Substitutions in a nanobody designed against a stress-response A/B barrel protein

The target is a stress-response A/B barrel domain-containing protein from an unclassified Polynucleobacter, possibly a single domain of it: MKSTVANVAGYHHVSIYQLLPTALGASRTENTVKLRNWLNQIVANSPEIIGFELIQGNDSSDSANNILMRVVYRNTDGLAKTRSNPEHQKMMAWFSQVSDSKRMNVDYWVSA

The starting binder is a nanobody of 112 residues: EVQLVESGGGLVQAGGSLRLSCVASGINISRLDLAWYRQPPGNERDWVATIDPRGTNYADSVKGRFTVSRDNAKNTLYLQMNSLEPEDTATYYCWDDFMEIWGQGTLVTVSS

The site spans helices and strands of the target. Its helical part includes R83, Q89, M92, F95 and S96, and its strands supply H13, Y17, S101 and K102, with R103 adjacent and S99 in a loop. The nanobody meets this surface mainly through its three CDR loops and is numbered sequentially, without an antibody numbering scheme. All structures and effects described here are computed predictions, not measurements. Each trial is compared with the parent, the best design up to that point.

The first trial is N28S + E100H. Binder N28 in CDR1 has no steady contact, while E100 in CDR3 hydrogen-bonds to target H13 and forms salt bridges with target R83 and R103. The variant is predicted to bind far worse, and no reliable pose emerges. Losing an acid between arginines is the likelier cause, although the substitutions are not separated.

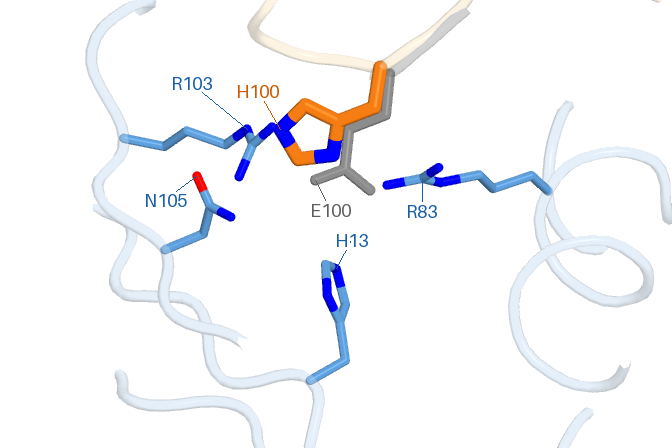
E100H is overlaid on the parent's pose near target H13, R83 and R103, with the old side chain gray, the new one orange and target residues blue. Here and below, any dashes link polar atoms that lie close in one sampled model; the text follows the consensus of the predictions, so the two can differ.

F98L changes a CDR3 ring that packs against target Y17, M92, F95, S96 and S99. This is predicted to be strongly deleterious, and the binding mode becomes uncertain. Leucine is also hydrophobic, but probably lacks the size and flat face needed to fill this pocket.

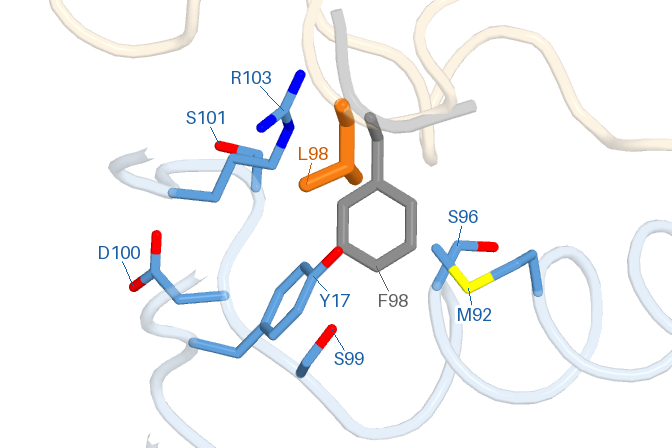
F98L is overlaid on the parent's pose beside target Y17, M92 and S96.

D33S + F98N alters the same ring along with a CDR1 aspartate that pairs with target K102. Predicted binding is again much worse, with no dependable pose. A small polar amide seems ill suited to the pocket, and the lost salt bridge may add to the cost.

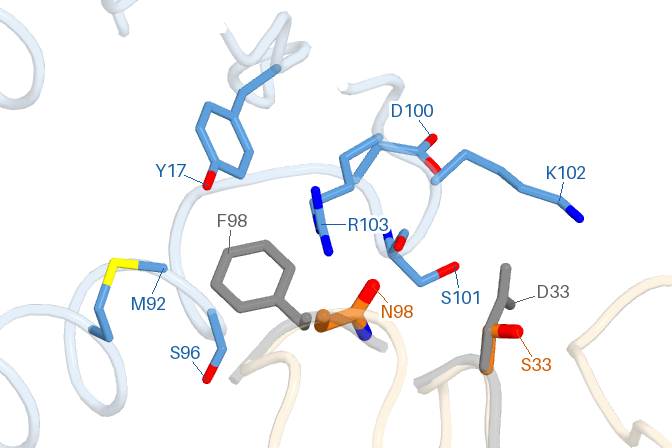
F98N and D33S are overlaid on the parent's pose near target Y17, M92 and K102.

E100K reverses the charge of the glutamate that contacts target H13, R83 and R103. The nanobody is predicted to bind worse and cannot be placed with confidence. The neighboring arginines would presumably repel a lysine.

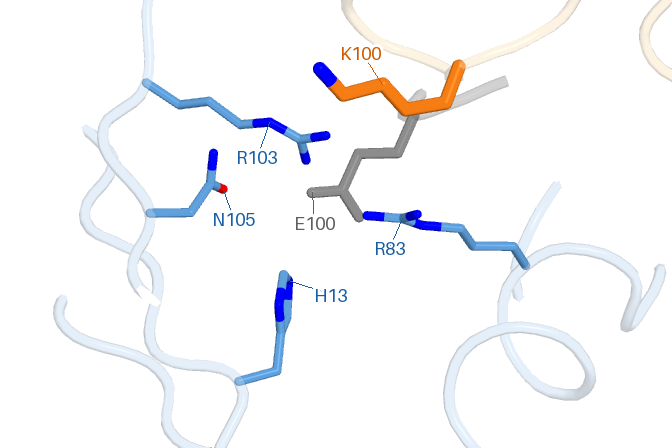
E100K is shown with target H13, R83 and R103.

In M99R, the residue replaced is a CDR3 methionine lying against Q89 and M92 on a target helix. The substitution is predicted to be highly deleterious, leaving the pose unresolved. Arginine may be too long and too polar for this contact, and it brings positive charge to an already basic site.

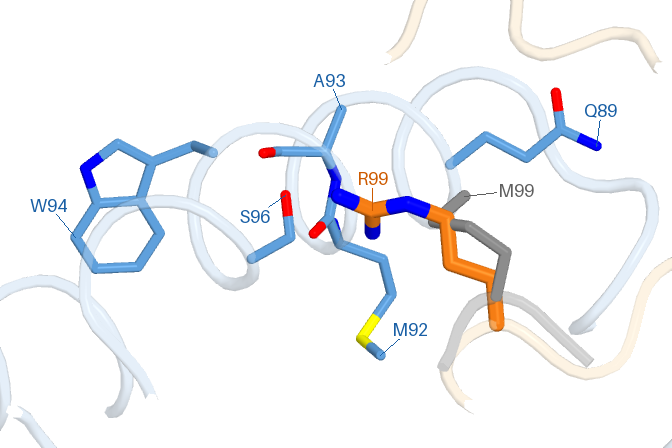
M99R is overlaid on the parent's pose beside target Q89, M92 and A93.

D52K reverses the charge of a CDR2 aspartate that forms a salt bridge with target K102. The variant is predicted to bind far better and becomes the parent. K52 itself has no steady contact. Instead, target K102 now pairs with binder E100 and hydrogen-bonds to the backbone of binder D97, and it no longer lies near the like charge of binder R54. Backbone hydrogen bonds from binder R31 to target S101 and from binder D97 to target R103 are lost. Removing D52 plausibly frees the target lysine to engage CDR3, which suggests that a salt bridge can hold a residue away from better partners.

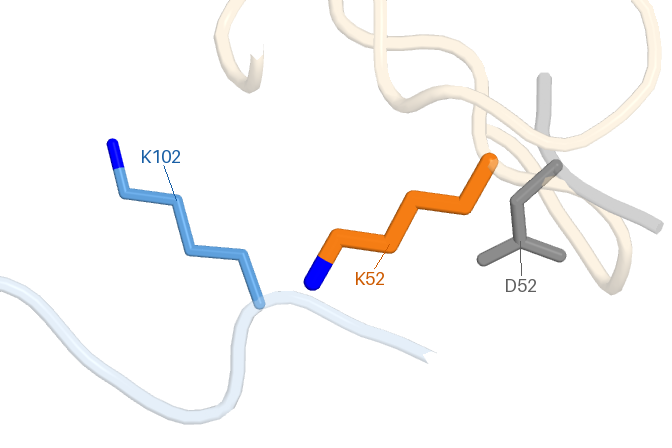
D52K is shown with target K102.

D97V changes the CDR3 residue whose backbone now bonds to target K102. The prediction is for much worse binding, without a trustworthy pose. Valine retains the backbone atoms, so the aspartate side chain probably matters through its charge or its influence on loop shape.

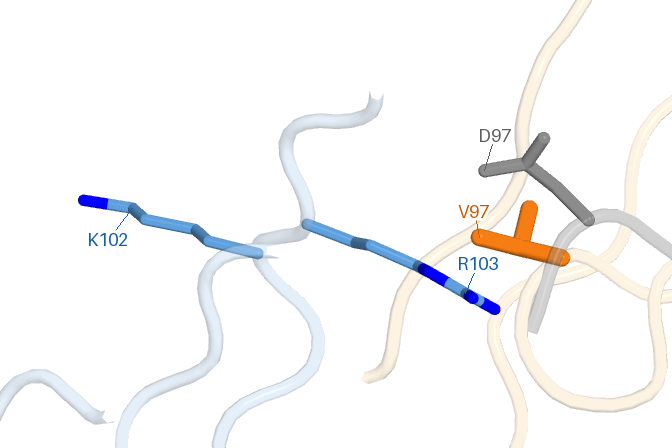
D97V is shown with target K102 and R103.

W95Y + F98I replaces two CDR3 aromatics: W95, which grazes target R83, and F98, which occupies the pocket at target Y17 and M92. Together they are predicted to be strongly deleterious, and the complex has no well-defined arrangement. Isoleucine probably fits no better than leucine, but the share due to W95Y is unknown.

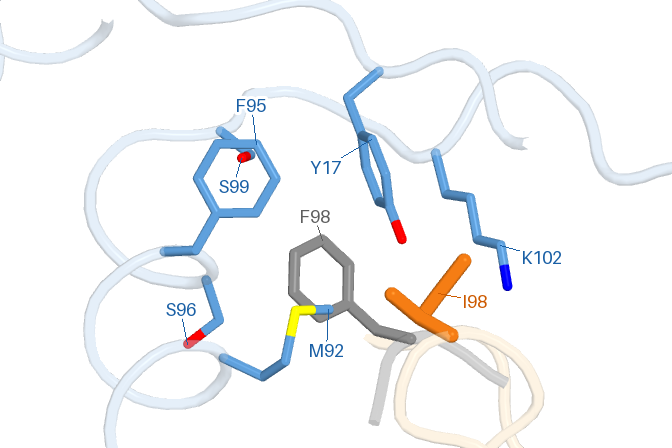
F98I is overlaid on the parent's pose near target Y17, M92 and F95.

R31K exchanges a CDR1 arginine that hydrogen-bonds to the backbone of target S96 and S99. The variant is predicted to bind worse. K31 keeps the charge but holds no steady contact, suggesting that the reach and multiple hydrogen-bond donors of arginine are what count.

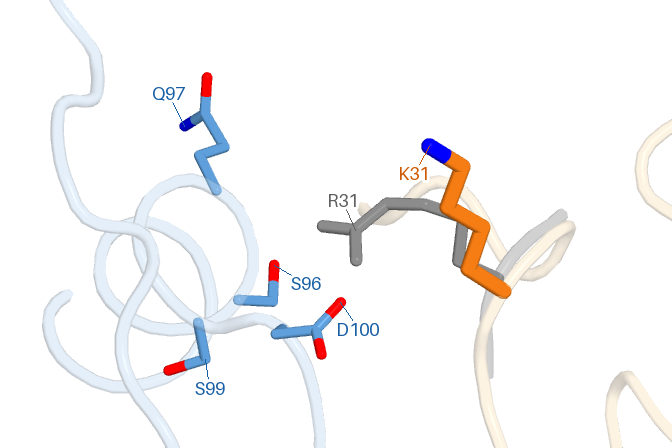
R31K is shown with target S96, Q97 and S99.

R31K + L34F combines that substitution with one at a CDR1 leucine that has no stable contact with the target. This pair is predicted to bind far worse than the parent. K31 only brushes target S101 and F34 makes no steady contact, although binder W95 now packs against target R83. The drop exceeds that of R31K alone, so the bulkier F34 may disturb the nanobody's own packing.

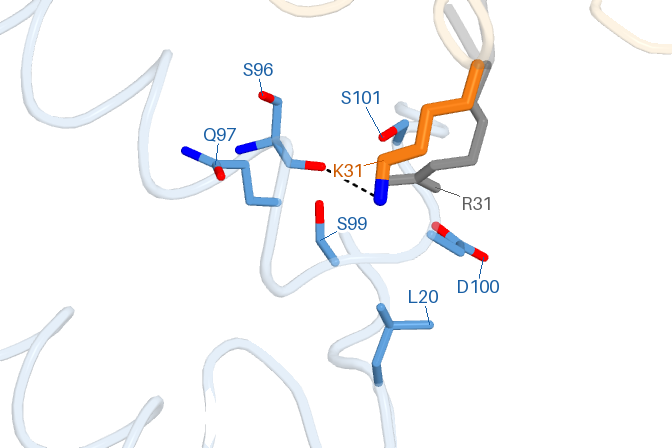
R31K is shown with target S96, S99 and S101.

L32N + M99V changes a CDR1 leucine without steady contacts and the methionine that, in this parent, rests on target Q89, M92 and A93. The combination is predicted to be beneficial and is carried forward as the new parent. N32 lightly touches target S96, and V99 packs only against target M92. Elsewhere, binder I27 gains contact with target A93, while binder D97 forms a salt bridge with target K102 and binder F98 packs against that lysine. A compact valine may let the loops settle closer, but neither substitution can be credited alone.

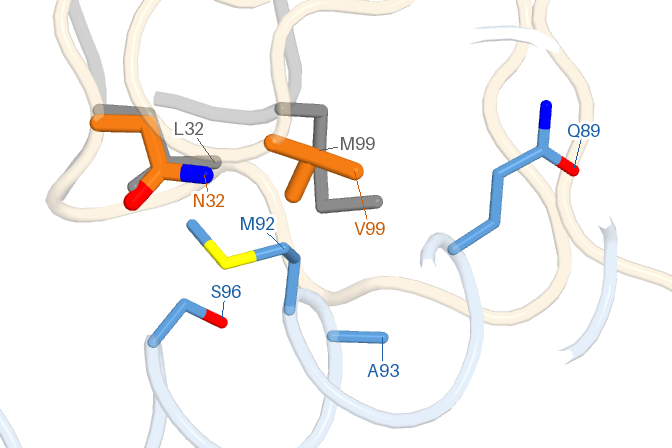
M99V and L32N are shown with target Q89, M92, A93 and S96.

R54Y + E100R alters a CDR2 arginine now without steady contacts and the glutamate that bonds to target H13, R83 and K102. The result is predicted to bind much worse. Y54 just reaches target K102, R100 lies close to the like charges of target R83 and R103, and binder D97 loses its bonds to target K102. Repulsion is the likely explanation, in keeping with E100K.

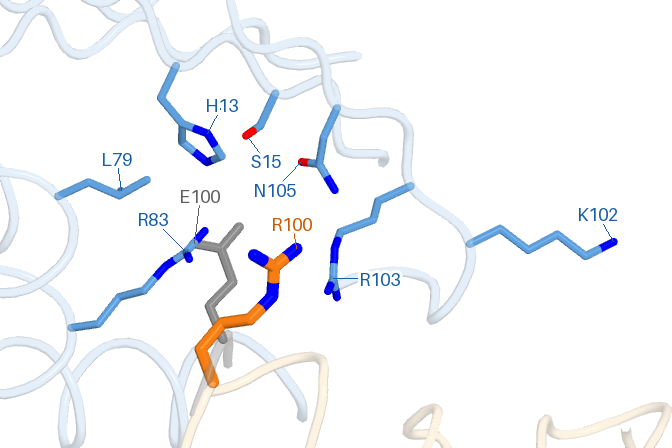
E100R is shown with target H13, R83, K102 and R103.

N32L + E100H restores leucine at the binder position that brushes target S96 and again replaces the glutamate paired with target R83 and K102. A large loss of binding is predicted. L32 touches target S96 just as lightly, and H100 hydrogen-bonds to target R83 but forms no salt bridge. Binder D97 switches from target K102 to R103. A mostly uncharged histidine apparently cannot stand in for the acid, though N32L may contribute.

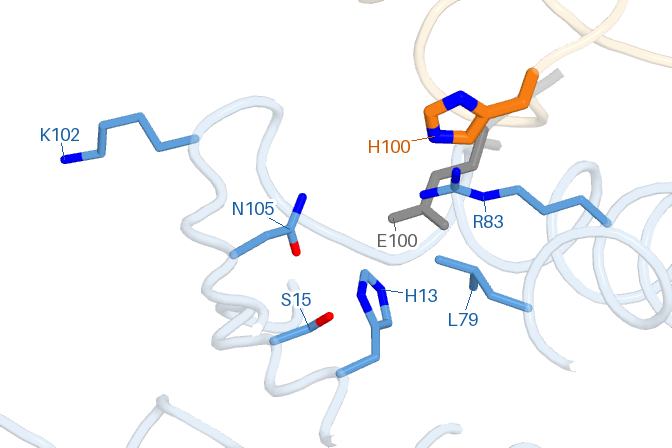
E100H is shown with target H13, R83 and K102.

I27V + D97E shortens the CDR1 residue on target A93 and lengthens the acid bonded to target K102. The pair is predicted to be neutral, and the parent is retained. V27 still packs against target A93, while E97 keeps the backbone hydrogen bond but loses the salt bridge. That particular bridge seems dispensable when the residue stays acidic, unless the two effects cancel.

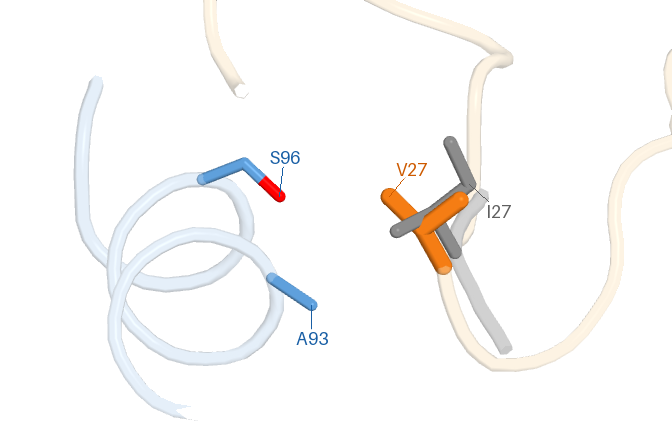
I27V is shown with target A93 and S96.

F98Y adds a hydroxyl to the ring that packs against target Y17, M92, F95, S96, S99 and K102. This substitution is predicted to be strongly deleterious. Y98 hydrogen-bonds to target S99 but leaves M92 and F95 for S101 and R103, and binder D97 and E100 both trade target K102 for R103. Accommodating the hydroxyl probably displaces the ring and the loop with it.

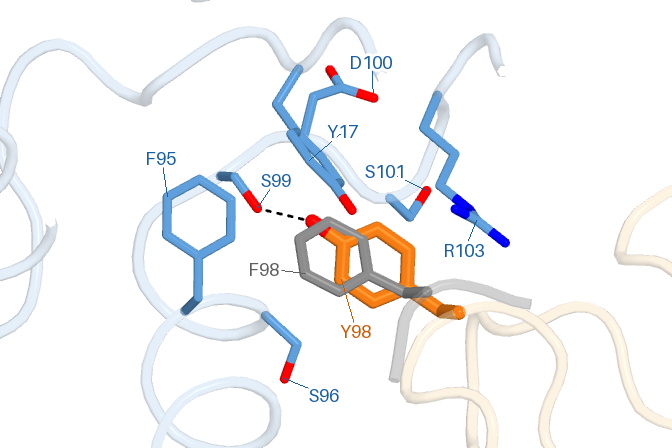
F98Y is shown with target Y17, F95, S96 and S99.

D97S + V99Y changes the aspartate bonded to target K102 and the valine on target M92. The variant is predicted to bind far worse, and its pose is undetermined. Loss of the acid, crowding of the target helix by tyrosine, or both could be responsible.

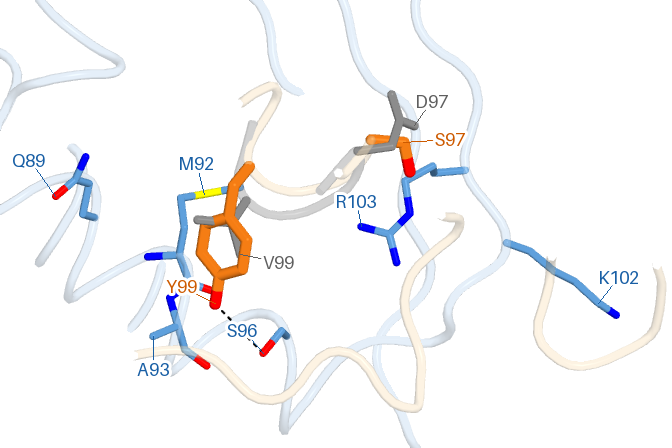
V99Y and D97S are shown with target M92, A93 and K102.

G26L + R31S replaces a CDR1 glycine that skims target A93 and the arginine bonded to the backbone of target S96 and S99. Binding is predicted to be much worse, with no reliable placement. Serine is probably too short to make arginine's bonds, and leucine may strain a loop conformation that glycine allows.

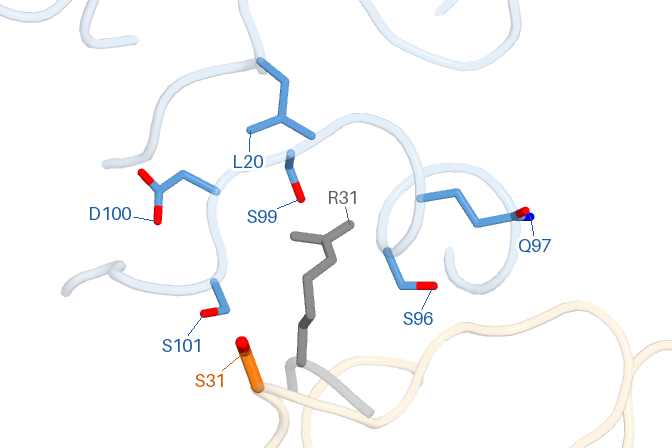
R31S is shown with target S96, Q97 and S99.

I27L + F98Y alters the isoleucine on target A93 together with the phenylalanine in the pocket. This variant is predicted to bind worse, though the loss is smaller than with F98Y alone. L27 only grazes target A93. Y98 bonds to target S99 and here stays against M92 and F95, yet binder D97 and E100 again lose target K102. The retained packing may soften the penalty, but the contacts do not reveal how L27 would permit it.

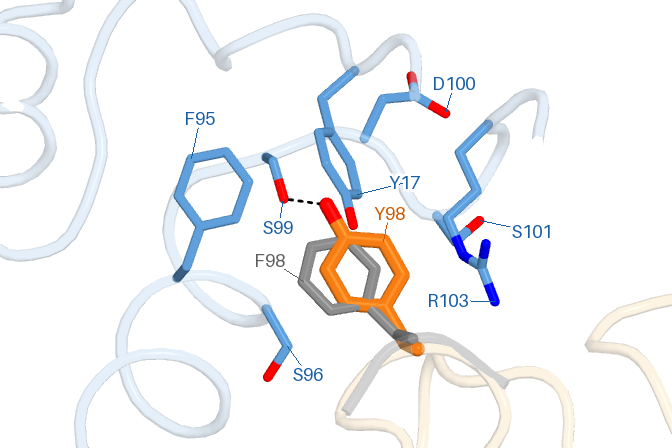
F98Y is shown with target Y17, F95, S99 and R103.

The best design carries L32N + D52K + M99V and is predicted to bind far better than the starting nanobody, with a confidently modelled interface: EVQLVESGGGLVQAGGSLRLSCVASGINISRNDLAWYRQPPGNERDWVATIKPRGTNYADSVKGRFTVSRDNAKNTLYLQMNSLEPEDTATYYCWDDFVEIWGQGTLVTVSS

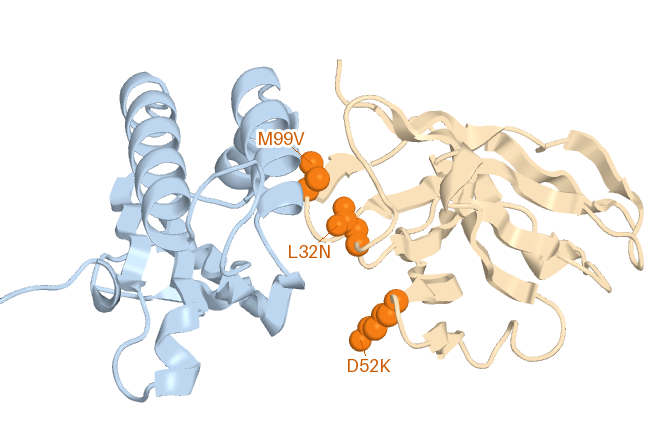
The final complex is shown with the target pale blue, the binder pale orange and the side chains that differ from the start as orange spheres.

The predictions favor a binder whose CDR3 combines a close-fitting ring with acidic neighbors. Position 98 calls for phenylalanine against target Y17, M92 and F95, as every variant with an aliphatic or polar replacement fares worse. Position 100 calls for glutamate to meet target H13, R83 and K102, and position 97 for an acid, preferably aspartate though glutamate appears tolerated. In CDR1, arginine at 31 secures the target backbone at S96 and S99, and isoleucine or valine at 27 covers target A93. Valine at 99, introduced together with asparagine at 32, suits target M92. The changes to avoid are positive charge at binder 99 or 100, a hydroxyl on the ring at 98, and an aspartate at 52, which appears to draw target K102 away from CDR3.